Mutations in a minibinder against a bacterial Nudix hydrolase domain-containing protein

A glutamate in one of the target's loops stood out at the site, ringed by aromatic, small and charged side chains from the starting binder. The target was a bacterial Nudix hydrolase domain-containing protein, and the binder was 73 residues long. Every structure and every effect on binding here was computed, and none was measured.

Target: MNNGPISSYPFARRVPEGDTHERHVCEDCGWINYVNPKIVVGAVCTWEGKILLCKRAIEPRYGYWTVPAGFLEEGESTAEGAMRETMEEAGATIEIDALIGIYNIPRISQVHMMYRARMTSPDIYAGVESLDVKLVDWDEIPWDEIAFPSGVWALKHFRETKDLSAFQPFDNPEIDRHRGR

Starting binder: MRRKLSKEEQFYAYEGAEAFKVENPDGSEVYIYFYSDGDGLNFITRDGTELDPDNPEDLALIRQVLRQRAERR

Modelled complex:
């Protein structure tokens, strides 16, 4: 990923005073350009018990299915980001009612926050990053065509909580913690 | 030596992988997925075949990926 104009400024990598990690430090003024993990926000969305899935129109995993999700943007809450991504990818309007899980993927420096949400209407359409969107029953989920582990985790944890009004958010499944790292 | 990742290996490897569109010697386009892990740098085709840097054609694809990645940074 291109982090903007760091290469055009006199930055060096060094451990700043009072820190324990190398940072990108401006040699002229001492300003530190911190590089932080990214937050992915998304939702398992339902309409009358059916689950909303998006077919990816982008790489990697072109043509595989996901729940709506994308990077959190500046100026929005994680819930607002999940709603925005759902509208962008599937044309769906949702009301969030719970946080399903916070999944840690240190290998790619990402945290995924996945919400439980209800659609406010059955209207959907494929956004520019979607080849198709559909509402499926649980038994119709194409498990072999789900793009990524985090989507599978969210769907399964959704199933565990669909009838609960309160629960602690999940983290990475124990069996998957060593595979996705 | 080329190895094909199992479907399970692909599933875990591709979350967060970068995708690069590069050109085969015959002019056709192919996607190469790039990611790093504890074993180093990995260059994988869409169907899960690892590129072999000792194979000249694969090395040419790898160089395209690395050049494009450097231009993005």
């Amino acid at each position: 990923m291109n982090n903007g104009p760091i290469s055009s400024y006199p930055f060096a990598r060094r451990v700043p005073e009072g820190d324990t990690h190398e940072r990108h430090v401006c040699e002229d003024c001492g300003w530190i350009n911190y590089v932080n993990p990214k937050i992915v926000v998304g939702a398992v969305c339902t309409w009358e018990g059916k689950i909303l899935l998006c077919k990816r129109a982008i790489e990697p995993r072109y043509g595989y299915w996901t729940v709506p999700a994308g990077f959190l943007e500046e100026g929005e809450s994680t819930a607002e980001g999940a709603m925005r991504e759902t509208m962008e990818e599937a044309g769906a309007t949702i009301e969030i009612d719970a946080l399903i899980g916070i999944y840690n993927i240190p290998r790619i420096s990402q945290v995924h926050m996945m919400y439980r949400a209800r659609m406010t209407s059955p209207d959907i359409y494929a956004g520019v990053e979607s080849l198709d969107v559909k509402l499926v029953d649980w038994d119709e989920i194409p498990w072999d065509e789900i793009a990524f582990p985090s989507g599978v985790w969210a769907l399964k944890h959704f199933r565990e909580t669909k009838d609960l009004s309160a629960f602690q958010p999940f983290d990475n499944p124990e069996i998957d913690r060593h595979r996705g790292r | 030596m080329r190895r094909k990742l199992s479907k399970e290996e692909q599933f875990y490897a591709y979350e967060g992988a970068e995708a690069f569109k590069v050109e085969n010697p015959d002019g056709s386009e192919v996607y190469i997925y790039f990611y790093s892990d504890g074993d180093g740098l990995n260059f994988i085709t869409r169907d899960g075949t690892e590129l072999d840097p000792d194979n000249p054609e694969d090395l040419a694809l790898i160089r395209q990926v690395l050049r494009q990645r450097a231009e993005r940074r």

That glutamate, target E59, met binder A19, Y31, Y33 and R46. From the binder's first helix, Y14 lay against target R61, F11 covered a nonpolar patch around target F148 and P149, and E8 and Y12 reached target R179. Binder E15, just past the helix, hydrogen-bonded to target R107 and S150. Each mutant was compared with its parent, the best design up to that point.

Mutant 1. E8D/E15H/Y31R was predicted to weaken binding sharply, and was dropped. No reliable pose emerged, so only the parent's contacts could be read. There, binder E8 formed a salt bridge with target R179, E15 hydrogen-bonded to target S150, and Y31 rested on target E59. A shorter aspartate or a bulky histidine may have missed those partners, but the mutations could not be judged separately.

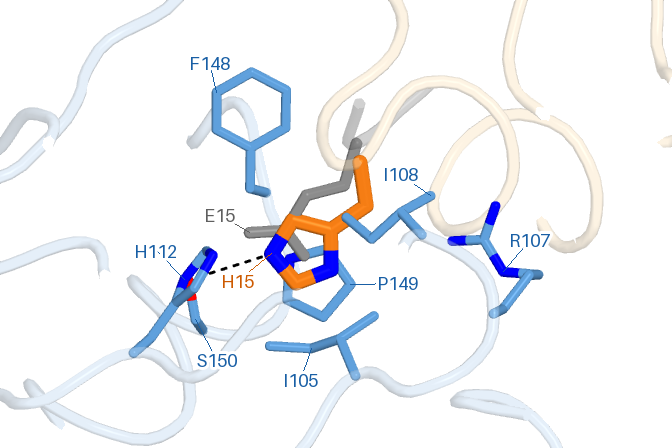
E15H near target I105, R107, F148, P149 and S150, with the old side chain gray, the new one orange and target residues blue. In every panel, a dashed line is a polar contact in that particular model; the text goes by what most predictions agree on, which may be fewer bonds.

Mutant 2. R73Q left computed binding about level, and the parent stayed. Neither side chain at the binder's C-terminus held a steady contact with the target. Binder D37 newly packed against target R107, to no evident benefit.

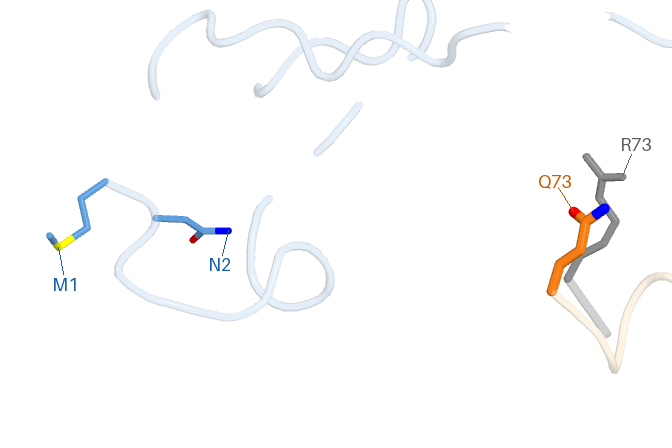
R73Q with target M1 and N2.

Mutant 3. With A13Y, computed binding went up, and this mutant became the parent. The alanine in the first helix had only grazed target R107, whereas the tyrosine packed against both R107 and G180. Binder E15 also gained a contact with target H112. An aromatic ring can lie along an arginine side chain, so the likely benefit was covering surface that a methyl group could not reach.

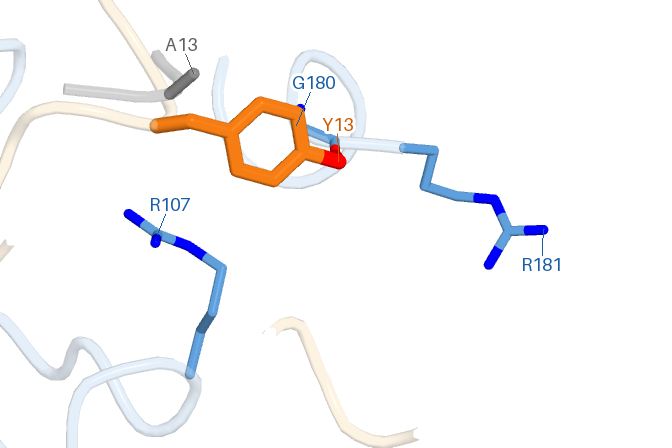
A13Y with target R107, G180 and R181.

Mutant 4. E8R/E15G/Y31R/Y33L sent computed binding far down and was discarded. The model found no dependable pose. Arginine at position 8 would face target R179 with a like charge, and glycine at 15 had no side chain to offer target S150. Leucine lacked the hydroxyl suited to binder Y33's hydrogen bonds with target E59 and the R61 backbone. Any of these, or the lost ring at 31, could have contributed.

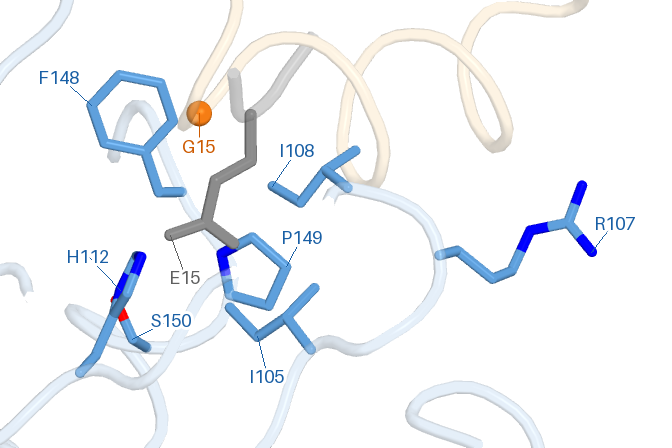
E15G with target I105, R107, H112, F148, P149 and S150.

Mutant 5. Under Q10E/F11I/A19G/Y33D the modelled interface deteriorated severely, so the parent was retained. The binder could not be placed with confidence. In the parent, Q10 only brushed target R61, but F11 spread over target A147, F148, P149 and V152, a patch that isoleucine would probably cover less well. Near target E59, glycine removed the packing methyl of binder A19, while aspartate at 33 risked repulsion between acids.

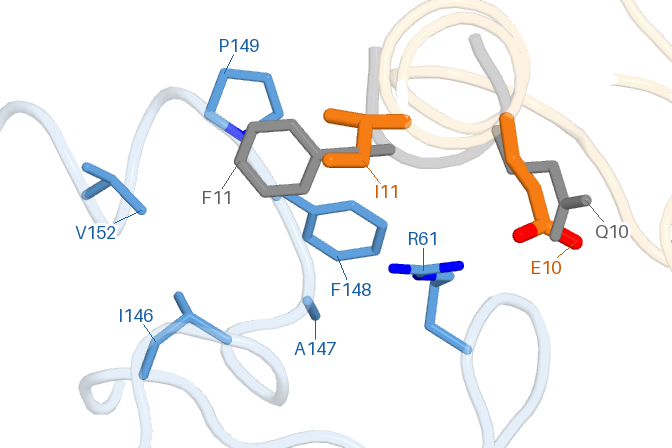
F11I and Q10E laid onto the earlier design's pose, with target R61, A147, F148, P149 and V152.

Mutant 6. F11Q/Y12W/E15D/Y31F was predicted to diminish binding greatly and was set aside. It gave no trustworthy pose. Glutamine put a polar group where binder F11 had met nonpolar surface, and tryptophan enlarged the ring that had fitted against target P149 and R179. Aspartate kept the charge at 15 but perhaps lacked the reach to target S150. Any effect of removing the hydroxyl at 31 was hidden among these changes.

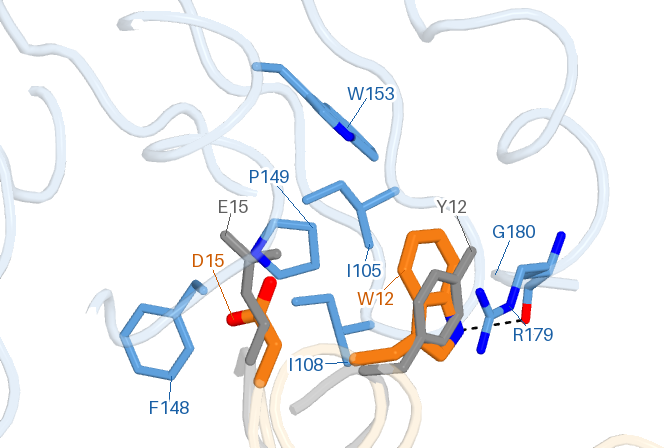
Y12W and E15D with target I105, I108, F148, P149, W153 and R179.

Mutant 7. Y14F/Y31W/E71R/R73Q was predicted to strengthen binding, and all four mutations were carried forward. Binder F14 packed on target R61 as the tyrosine had, and W31 likewise kept the contact with target E59, possibly covering it more fully. Position 71 stayed clear of the target, Q73 just grazed target I6, and binder E15 lost its contact with target H112. R73Q had been neutral alone, which pointed toward the other mutations without singling one out.

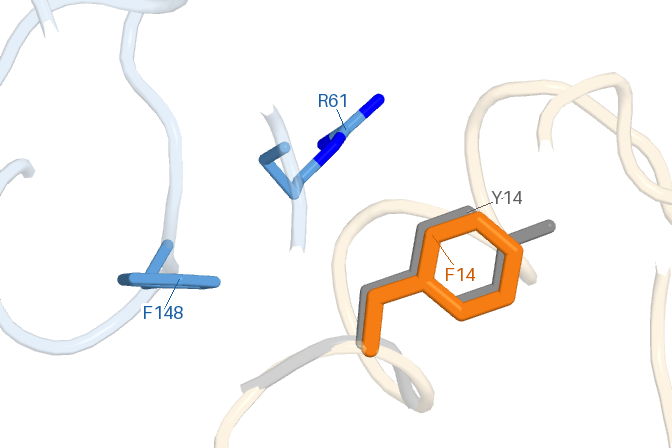
Y14F with target R61 and F148.

Mutant 8. With Y35F/G38D/L41E the modelled interface improved, making this the new parent. The contacts did not explain why. Binder Y35 had lightly touched target R107, and none of the new side chains touched the target steadily. The added acids might have complemented the site's arginines from a distance, or the binder's fold might have shifted, but both were conjecture.

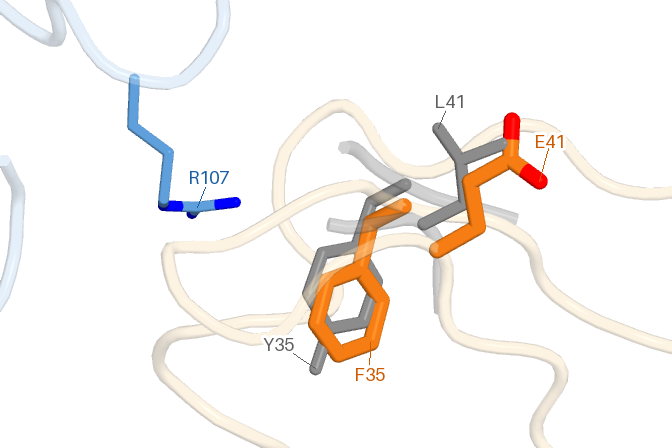
Y35F and L41E with target R107.

Mutant 9. E15Q/W31Y/S36E/I44V made little difference to computed binding and was not adopted. Binder Q15 kept the backbone hydrogen bond to target R107, the bond to S150 and the packing on F148 and P149, while trading I105 for I108. Binder Y31 still lay on target E59, and neither E36 nor V44 made steady contact. Glutamine matches glutamate in length, suggesting that reach and hydrogen bonding mattered more at 15 than charge.

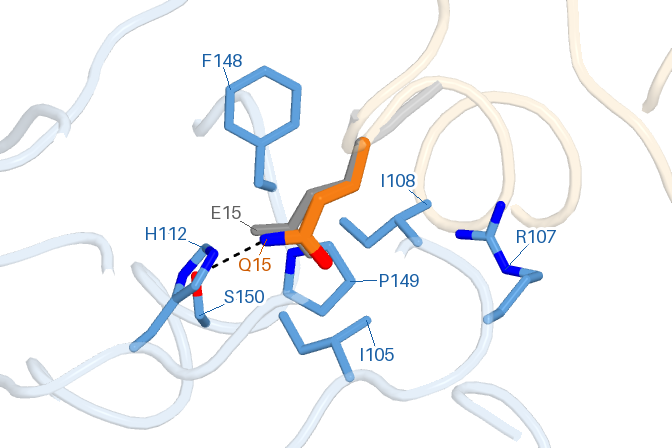
E15Q with target I105, R107, I108, F148, P149 and S150.

Mutant 10. After Y13F/A17S/W31R, computed binding went down steeply, and the parent stood. Binder F13 merely skimmed target R107, where the tyrosine had packed, and S17 touched target P60 as lightly as the alanine had. Binder R31 packed on target E59 without forming the salt bridge its charge might suggest. Hydrogen bonds from the binder E15 backbone to target R107 and from binder Y33 to the target R61 backbone also disappeared. Both parts of the interface seemed to loosen, though no single mutation could be blamed.

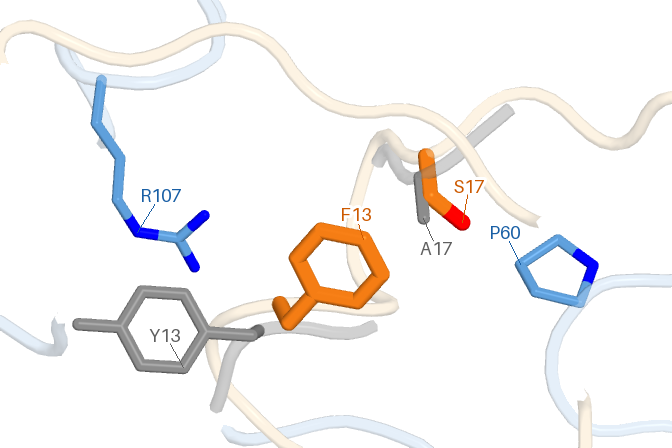
Y13F and A17S with target P60 and R107.

Mutant 11. P25A/S36V/A70R was predicted to leave binding essentially unchanged and was not kept. Binder positions 25 and 70 had no lasting target contact before or after. Valine at 36 gave up only the serine's faint touch on target R107, so little was at stake.

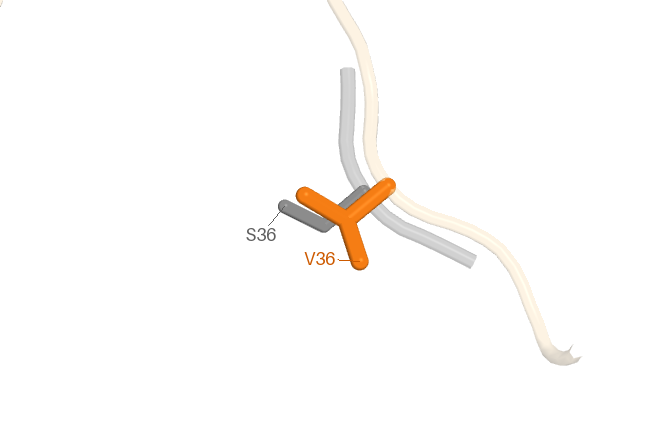
S36V, with no target residue close enough to be drawn.

Mutant 12. E8M/F11I/E15K brought a large predicted loss of binding and was rejected. No convincing pose remained. Methionine could not replace binder E8's salt bridge to target R179, and isoleucine again removed the ring from the nonpolar patch. Lysine at 15 would bring a positive charge near target R107, plausibly adding to the damage.

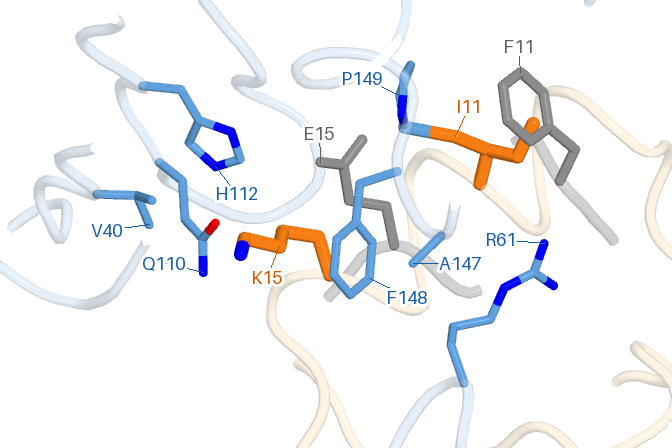
E15K and F11I with target R61, Q110, H112, A147, F148 and P149.

Mutant 13. For K21L, computed binding held roughly steady, and the parent remained. Neither side chain on the binder's first strand engaged the target. Binder E15 lost its packing on target I105 and its backbone hydrogen bond to R107, so losing that bond was probably not enough by itself to explain mutant 10.

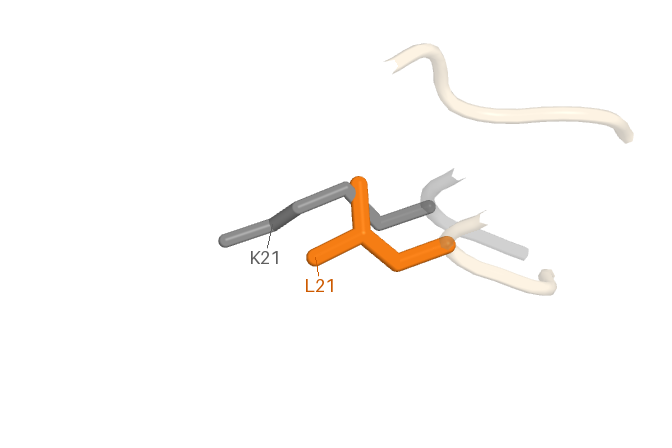
K21L, with no target residue near enough to be drawn.

Mutant 14. F14Y/E15Q/W31Y/F35Y was predicted to weaken binding and went no further. The contacts gave no reason: binder Y14 still met target R61, Q15 kept the glutamate's partners, Y31 met target E59, and Y35 made no steady contact. Mutant 9 had carried E15Q and W31Y without a net cost. The restored hydroxyls at 14 and 35 were therefore suspects, unless that mutant's other changes had masked a loss.

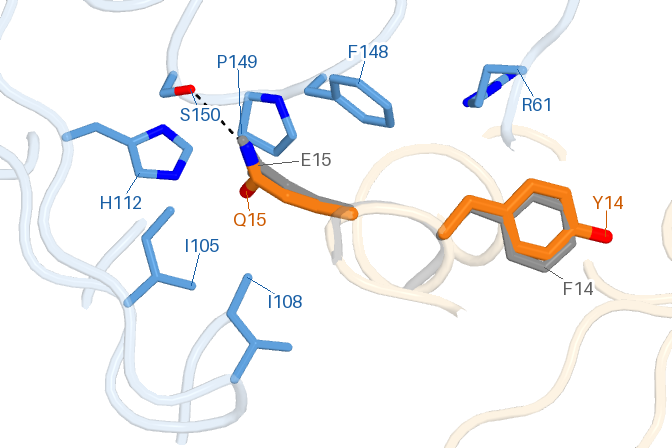
E15Q and F14Y with target R61, I105, I108, F148, P149 and S150.

Mutant 15. With Q10D/Y12R/E15R/A19E the modelled interface deteriorated drastically, and the parent was unchanged. The binder had no credible placement. Binder Y12 had packed on target P149, D176 and R179 and hydrogen-bonded to D176. Arginines at 12 and 15 would sit near target R179 and R107, and glutamate at 19 would crowd target E59. Like-charge repulsion was a plausible cause, while binder Q10 had had little contact to lose.

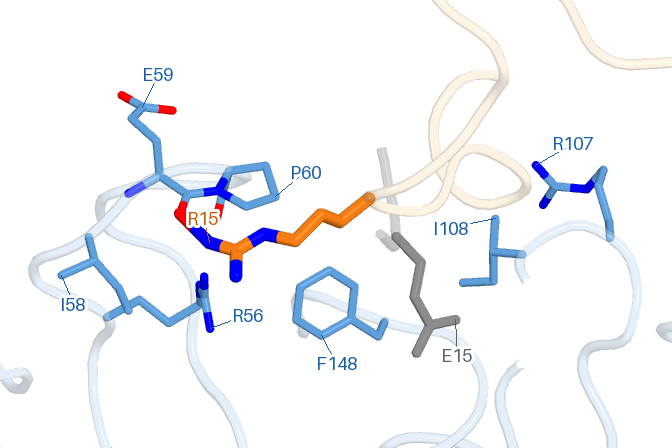
E15R with target R56, E59, P60, R107, I108 and F148.

Mutant 16. F11Y/F14V/A17V/R46Y was predicted to diminish binding heavily and was also discarded. The pose became uncertain. Tyrosine at 11 added a hydroxyl at the nonpolar patch, valine at 14 removed the ring from target R61, and valine at 17 added bulk near target P60. Tyrosine at 46 could not maintain the salt bridge to target E59. Their separate costs were unknown.

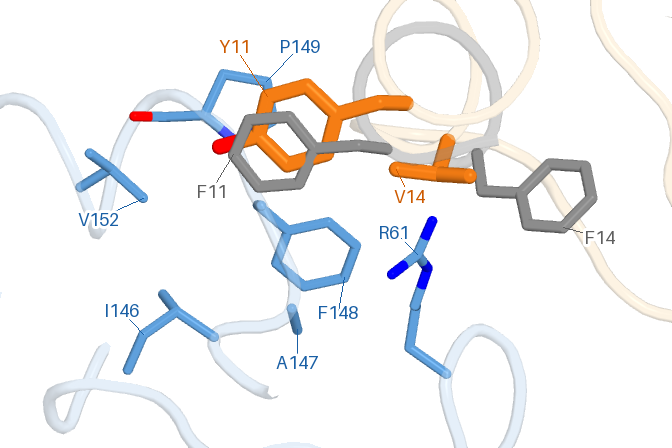
F11Y and F14V with target R61, A147, F148, P149 and V152.

The best design overall was mutant 8, which differed from the start by A13Y/Y14F/Y31W/Y35F/G38D/L41E/E71R/R73Q. Its predicted binding was far stronger than the starting binder's, and its interface was modelled with confidence.

Final binder: MRRKLSKEEQFYYFEGAEAFKVENPDGSEVWIYFFSDDDGENFITRDGTELDPDNPEDLALIRQVLRQRARRQ

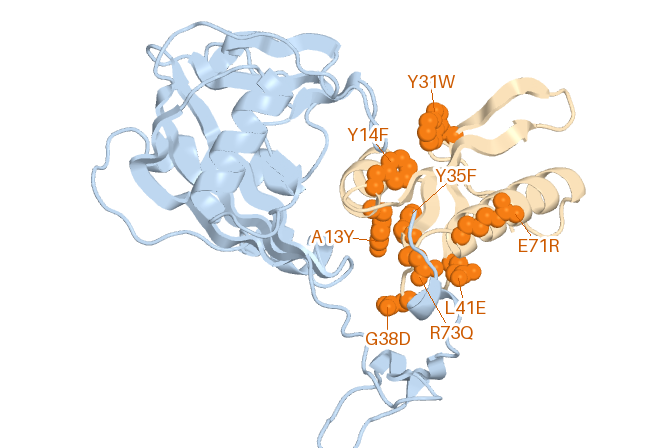
The whole final complex, with the target pale blue, the binder pale orange and side chains that differ from the start as orange spheres.

The predictions favored an aromatic face on the binder's first helix: F11 on target A147, F148, P149 and V152, Y12 against target P149, D176 and R179, Y13 on target R107, and F14 on target R61. Only the gain from Y13 was isolated by a single mutation. Alongside these rings, they favored an acid at binder position 8 to pair with target R179, and glutamate at 15 to reach target S150, with glutamine tolerated in one combination. Around target E59, the preferred binder residues were a small A19, an aromatic W31, a hydrogen-bonding Y33 and a salt-bridging R46.

The predictions disfavored mutants that replaced F11, put arginine at 31, shortened or removed the side chain at 15, or set like charges against target R107, R179 or E59. Those warnings all came from combined mutations, so they apply most firmly to the combinations tried.